# Tuning an antibody Fv against a hemerythrin-like protein

The surface this Fv covers is mostly helical, mixing hydrophobic and charged side chains, with a short loop alongside. It belongs to a putative hemerythrin-like metal-binding protein from Rhodospirillales.

Target sequence: MTMIDWNPDFELGDDLIDSQHRQLLDLANFLIDAVDQHKEEQILKQAFDALLLYTQQHFKDEELLFEQRGCSKLEEHRKQHHVLEGEVRALWREDLLGFVDEMGQTLETWVLNRLIPHMTGEDQEAHVACRYI

Starting Fv: VH: EVKLQESGAELVKPGASVKLSCKASGYTITSHQLDWVKQRPGQGLEWIGNINTKSNKLNYNEKFKNKATLTVDTSSSTAYMQLSSLTSDDSAVYYCARLLVTGSDDDSEYDGFWGQGTSVTVSS VL: DIVMTQSQKFMSTSVGDRVSITCKASQNVRHFLSWYQQKPGKSPKPLIYWADRRYTGVPDRFTGSRSGTDFTLTISNVQSEDLADYFCEQDYSLPITFGAGTKLELK

Structure prediction before any mutation:
Amino acid sequence: MTMIDWNPDFELGDDLIDSQHRQLLDLANFLIDAVDQHKEEQILKQAFDALLLYTQQHFKDEELLFEQRGCSKLEEHRKQHHVLEGEVRALWREDLLGFVDEMGQTLETWVLNRLIPHMTGEDQEAHVACRYI
Amino acid sequence: EVKLQESGAELVKPGASVKLSCKASGYTITSHQLDWVKQRPGQGLEWIGNINTKSNKLNYNEKFKNKATLTVDTSSSTAYMQLSSLTSDDSAVYYCARLLVTGSDDDSEYDGFWGQGTSVTVSS
Amino acid sequence: DIVMTQSQKFMSTSVGDRVSITCKASQNVRHFLSWYQQKPGKSPKPLIYWADRRYTGVPDRFTGSRSGTDFTLTISNVQSEDLADYFCEQDYSLPITFGAGTKLELK
């Protein structure tokens, strides 16, 4: 899979959120590189830990920011975060139980098809719907 | 409505075997894994193992590897656990559980989908 | 096996109090810790996943926290319906293991 470059169009104009989005993109690219080099098995637990920690912290910070700004899409965004957390927890449990072959590729696919689109599309749409400042 | 309906209480003799059932309704049984858990009074919960209901792949706690056999019959939406060579230490309540809900399910509910439990009593 | 230790078997409380139930892992389990509530004659009900995330529908008075291998379930403003057994569970490493439980009782 191709590495994802930071695009100025991803910027939402909030220093904290943009910094966290850069960190998540760096994590996604780390996983892509490991899968491309066939080294994903060696780093899989570390990738899960990092991904879960960053998404957990980012979701909390983003929900707090949207709450403080009175954003109209806050509850929809919380539901999206809840769904994404459920999905990654299911992947972790399947990895723990050894039920998925090629879990590194599966995790990469989830990051690219679920998490990154949430960051670059749905977060941007929700942020624009904040009514103040 | 998701339910895990477990079979009724069992009174069995030492050395016998028993086969417990767990019938899934309200969802497709192959869409989720199933765990089995033992609970004795005063000893808390013990994880017995897990079955992938689509692939039939299994994990057992080593403590139960020679005690429990997990199977699933997808045509009847029923999972089974057979306990063999029963002793008084096997007297317990046994739960089947669906612990994880995928992100495509109802966002408003994560209540554990545990069966009601099956009491097994091994007579002395 | 990772041992999950709940050192207090019983805790006495009053309605309206704040209580903290502790669980200690024998090894680092990172944040892969869940809390369950179990009432007499009932199956366990999940409350908390990943150390500090509430399941949907769980009241805000239930909070989870982590400090290293020490995990805490805090119940603020205890209600009579909160009187139950509480268990921790780790799913970082196989076998999955549970704490022995803490029973919350009225004074």

All structures and outcomes here are model predictions, and none has been tested at the bench. H: and L: mark the binder's heavy and light chains, numbered sequentially along each; unprefixed residues are the target's. Each mutant is built on and compared with the template, meaning the best design so far.

## 1. L:L94S

L:L94 in CDR-L3 rests against L96 and L97. Predicted binding with L:L94S improves greatly, and this mutant becomes the template.

Serine keeps only the L96 contact. Elsewhere, H:N59 reaches F99, L:Y49 hydrogen-bonds to H82, and L:R53 no longer sits near the like-charged K60. A smaller side chain may let both chains settle more comfortably.

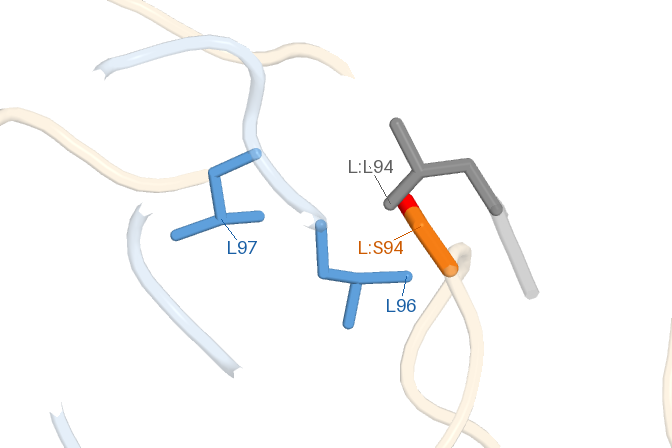
L:L94S beside L96 and L97, with the old side chain gray, the new one orange and target residues blue. Dashes in these pictures mark polar contacts in a single prediction; the description keeps to bonds found in a majority of the models.

## 2. H:K57W/H:L100W

H:K57 in CDR-H2 lies against F99, hydrogen-bonds to its backbone and forms a salt bridge with D101. H:L100 in CDR-H3 contacts A90 and R93. Due to these changes, the modelled interaction is severely undermined.

No reliable pose emerges, so there are no new contacts to read. Losing the charge pair or crowding the helix could each be responsible.

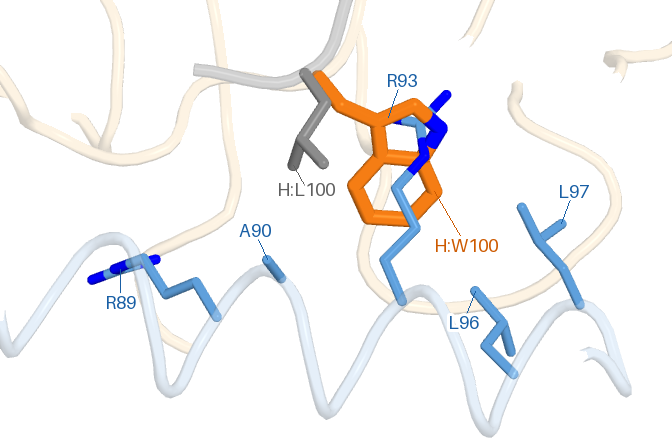
H:L100W laid onto the template's pose, near R89, A90 and R93.

## 3. L:Y92F/L:S93N

In CDR-L3, L:Y92 hydrogen-bonds to D49 and holds W92 through packing and a backbone hydrogen bond, while L:S93 grazes L96. Binding of the target after these changes is predicted to deteriorate.

Phenylalanine preserves the W92 contacts, and asparagine still grazes L96. The likeliest cost is the hydroxyl that bonded to D49, though neither change is tried alone.

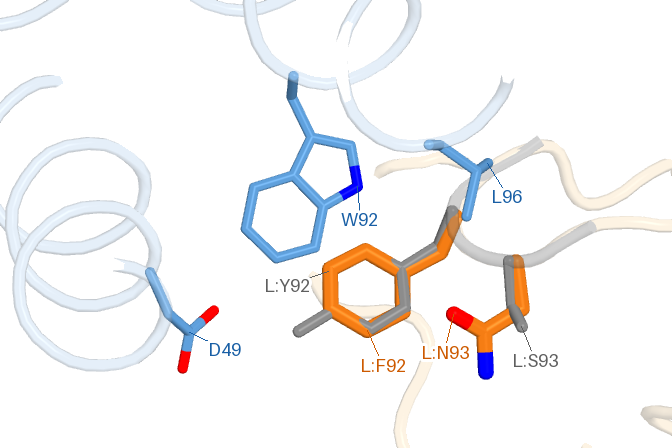
L:Y92F/L:S93N with D49, W92 and L96.

## 4. H:S55L/H:Y110S

H:S55 in CDR-H2 has no lasting target contact, whereas H:Y110 in CDR-H3 leans on H82 and hydrogen-bonds to it. Computed binding with this pair improves, and both changes enter the template.

Leucine brushes F99, and serine lets go of H82. L:H31 gains contact with L52 and L53, L:Y49 bonds to E85, and the H:K57 bridge to D101 is lost. The benefit may come indirectly through the light chain, but neither change can be singled out.

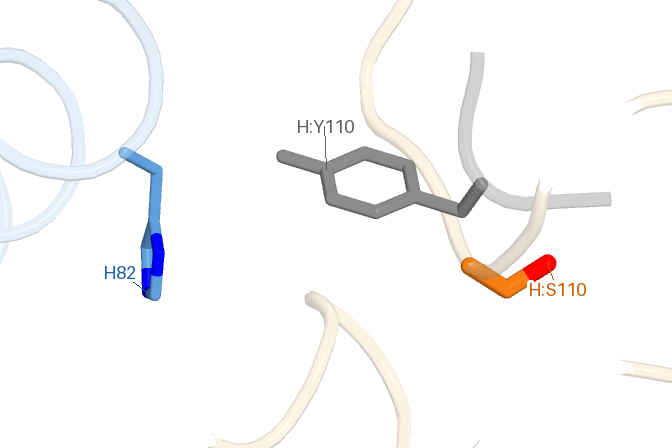
H:Y110S and the target's H82.

## 5. H:L100G/L:S94L

H:L100 lies across R89, A90 and R93, and L:S94 touches L96. Due to this pair, the predicted interaction is undermined.

Glycine only skims R93 and E94, while the restored leucine meets L97 and G98. H:W47 and H:N50 both lose L97. Reversing mutant 1 probably hurts, and stripping a hydrophobic side chain from the helix may add to it.

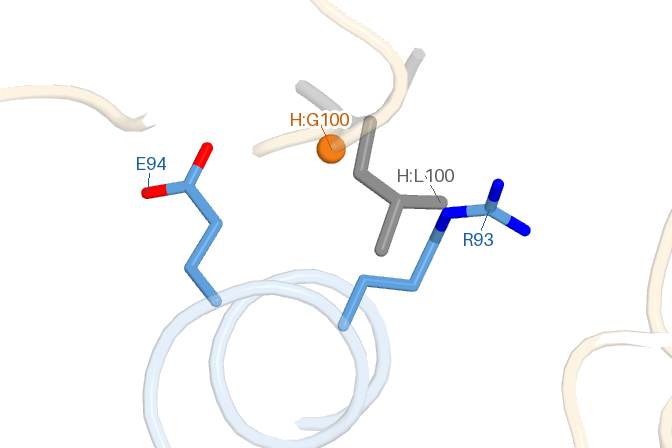
H:L100G near R93 and E94, with the old binder laid onto the new pose.

## 6. H:L58I

H:L58 in CDR-H2 makes only glancing contact with F99. Binding after H:L58I is expected to remain comparable, so the template stays.

Isoleucine touches F99 just as lightly, although H:K57 loses its bond to that residue's backbone. Side-chain branching seems to matter little at this peripheral site.

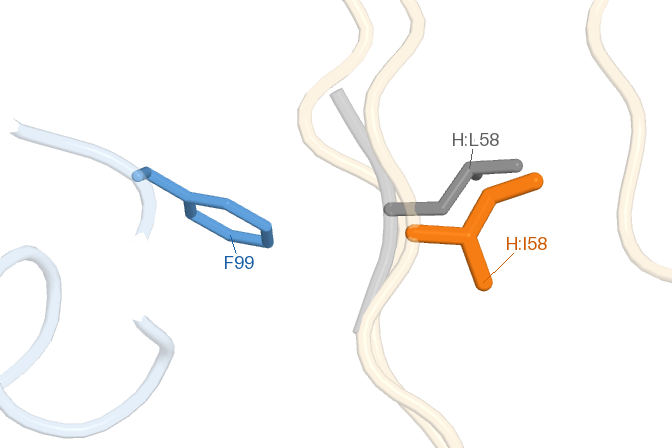
H:L58I beside F99.

## 7. H:N50H/H:L55G

In CDR-H2, H:N50 sits against L97 and F99, and H:L55 brushes F99. Modelled binding with these changes worsens.

Histidine makes only faint contact with R93 and E94, and glycine makes no steady contact. H:Q33 also loses F99. The bulkier ring may disturb the fit around L97 and F99, though a more flexible loop could contribute.

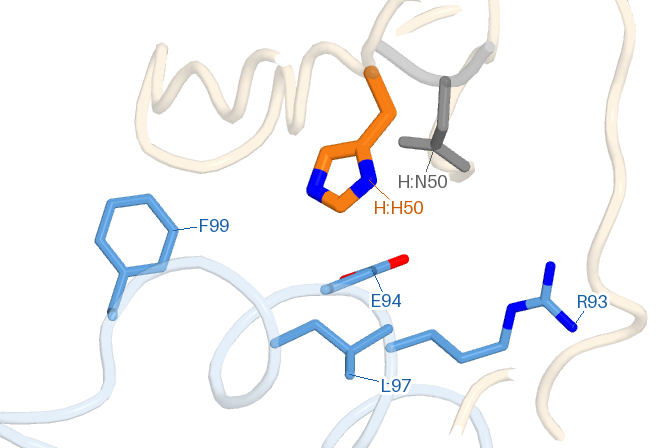
H:N50H with R93, E94, L97 and F99.

## 8. L:S93G/L:S94V

Both serines meet L96, L:S93 only lightly. Due to these changes, the computed interaction is weakened.

The L96 contacts persist, but among other rearrangements L:H31 loses L52 and L53, and L:Y49 loses its E85 bond. Together with mutants 1 and 5, this suggests a preference for a small polar residue at L:94, although the glycine may share the blame.

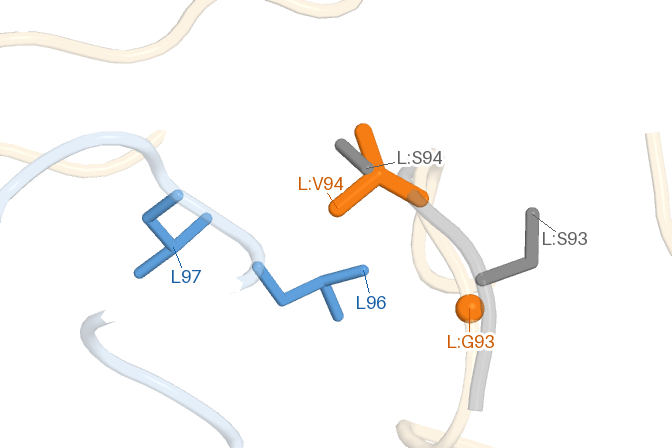
L:S93G/L:S94V beside L96 and L97.

## 9. H:N52Y

H:N52 in CDR-H2 rests on F99. Predicted binding of the target after H:N52Y remains comparable, and the change is not kept.

Tyrosine reaches E94 as well as F99, but H:Q33 loses F99 and L:W50 loses L52. The gains and losses plausibly cancel.

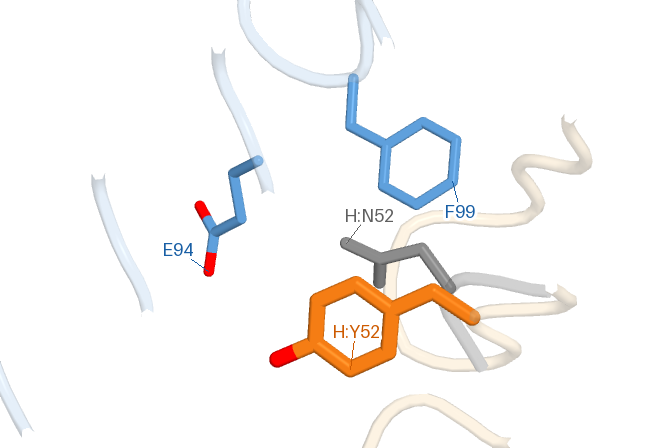
H:N52Y with E94 and F99.

## 10. H:N56D/L:F32V

H:N56 in CDR-H2 has no stable target contact, while L:F32 in CDR-L1 presses against L52 and W92. Binding with this pair is predicted to improve, and both join the template.

Aspartate stays out of contact, and valine just grazes L52. However, H:K57 regains its D101 bridge and L:Y92 bonds to D49 and W92, while CDR-L2 hydrogen bonds to Q56 disappear. Removing the ring may give L:Y92 room, though the aspartate's part cannot be separated.

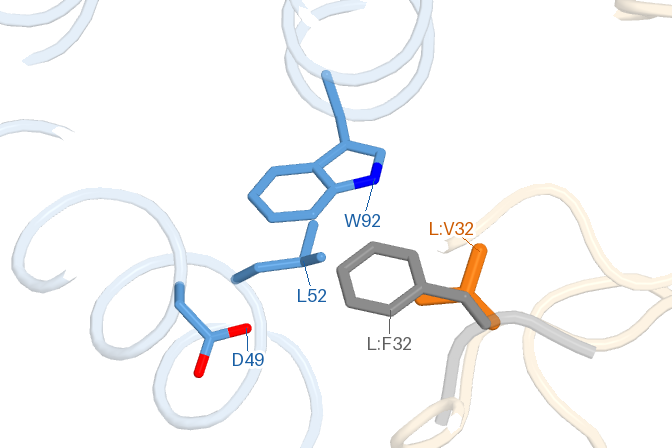
L:F32V with D49, L52 and W92.

## 11. H:T53E/H:L58I

In CDR-H2, H:T53 holds no target residue and H:L58 skims F99. Due to these changes, the modelled interaction is badly undermined.

Contacts at both positions stay the same, and H:T102 loses G86, which hardly explains so large a drop. Mutant 6 points suspicion at the glutamate.

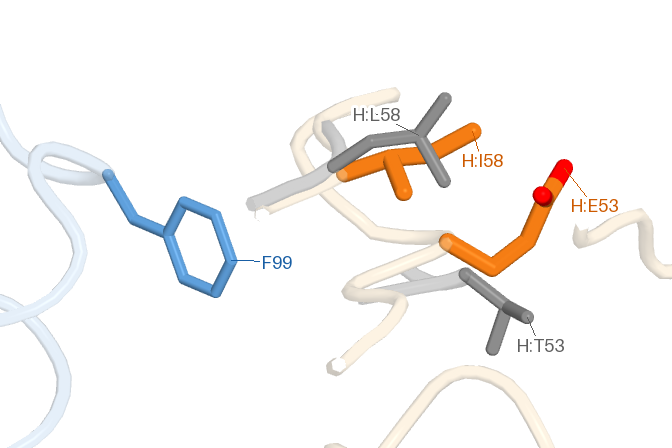
H:T53E/H:L58I with F99.

## 12. H:L100G/L:R53S

H:L100 covers R89, A90 and R93, and L:R53 in CDR-L2 forms salt bridges with E63 and E85. Computed binding after these changes deteriorates sharply.

The pose shifts. Glycine scarcely reaches R89 and R93, serine hydrogen-bonds to Q56 and K60, and L:Y49 loses its packing against H82 and E85. Neutral hydrogen bonds probably replace the charge pairs poorly, but H:L100G, also present in mutant 5, may contribute.

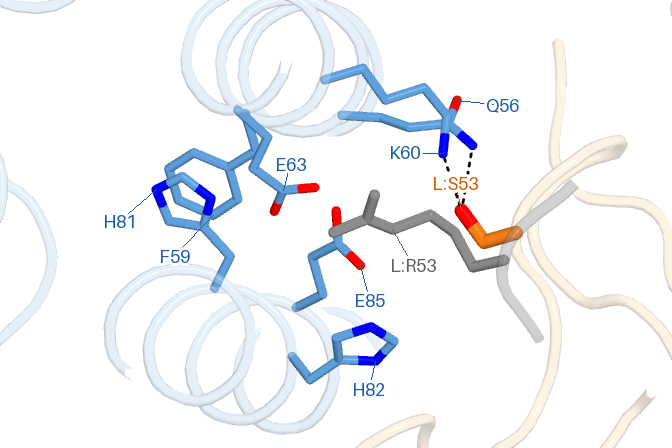
L:R53S among Q56, K60, E63, H82 and E85.

## 13. H:H32Y/L:R54T

H:H32 in CDR-H1 has no persistent target contact, and L:R54 in CDR-L2 brushes H82. Predicted binding with this pair holds, and the template is unchanged.

The new residues behave like the old ones, presumably because both lie at the margins of the interface.

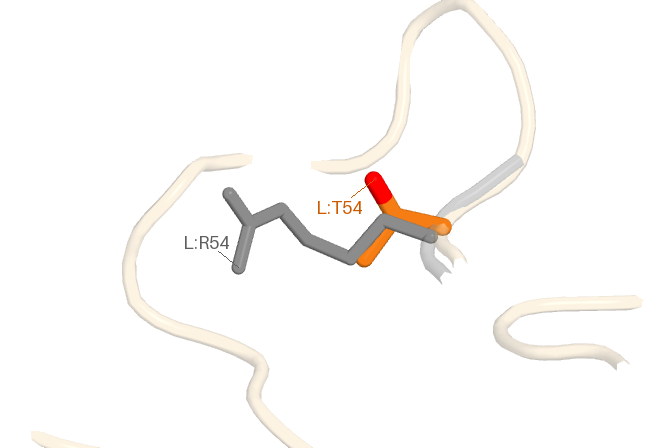
L:R54T, with no target residue close enough to draw.

## 14. H:L58I

H:L58, still skimming F99, is now changed alone on the current template. The modelled interaction is undisturbed by H:L58I, which is not carried forward.

Isoleucine keeps the same light contact. That implicates H:T53E in mutant 11, alone or in combination. Repulsion from E94 or D101, or a distorted loop, is conceivable, but the contacts establish neither.

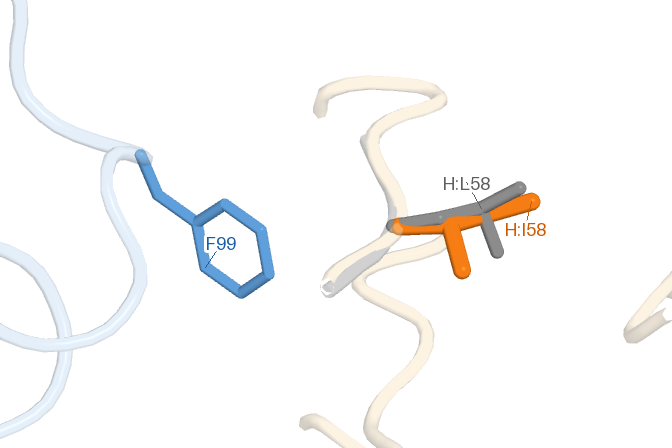
H:L58I next to F99.

## 15. H:T30S

H:T30 in CDR-H1 does not steadily engage the target. Binding after H:T30S is expected to remain comparable, so threonine stays.

Serine is no more engaged, and a new hydrogen bond from H:Q33 to E94 apparently adds little.

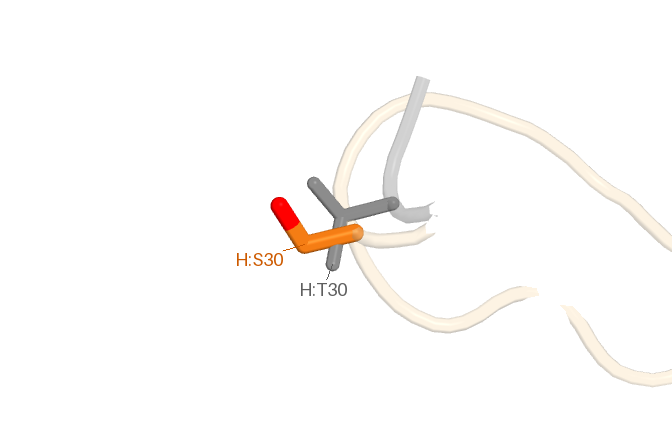
H:T30S, with no target residue near enough to show.

## What this target wants

The best design is mutant 10, which carries H:S55L/H:N56D/H:Y110S and L:F32V/L:L94S. It is predicted to bind far better than the starting Fv, and its interface is modelled with confidence.

Final Fv: VH: EVKLQESGAELVKPGASVKLSCKASGYTITSHQLDWVKQRPGQGLEWIGNINTKLDKLNYNEKFKNKATLTVDTSSSTAYMQLSSLTSDDSAVYYCARLLVTGSDDDSESDGFWGQGTSVTVSS VL: DIVMTQSQKFMSTSVGDRVSITCKASQNVRHVLSWYQQKPGKSPKPLIYWADRRYTGVPDRFTGSRSGTDFTLTISNVQSEDLADYFCEQDYSSPITFGAGTKLELK

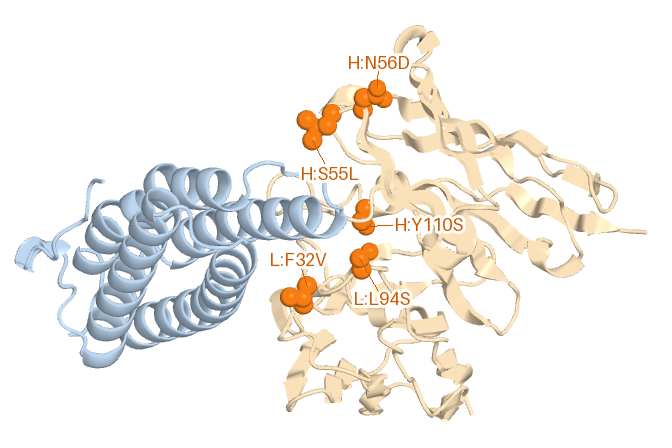
The final complex, with the target pale blue, the binder pale orange and side chains that differ from the start as orange spheres.

Along the helices, the predictions favor complementary charges: L:R53 with E63 and E85, L:D52 with K60, L:R30 with D49, and H:D35 and L:D91 with R93. They also favor a medium-sized hydrophobic residue at H:100 and a hydrogen-bonding tyrosine at L:92, with the aromatic L:Y49 and L:W50 covering E85 and R89.

Around L96, L97 and F99, compact side chains fare best: serine at L:94, the only gain traced to a single change, and probably asparagine at H:50. H:K57 adds contact with F99 and a charge pair with D101. Large aromatics appear dispensable at L:32 and H:110.

The predictions argue against leucine at L:94 and glutamate at H:53. On the weaker evidence of paired changes, they also discourage glycine or tryptophan at H:100, valine at L:94, histidine at H:50, and removing the L:Y92 hydroxyl or the charges of L:R53 and H:K57.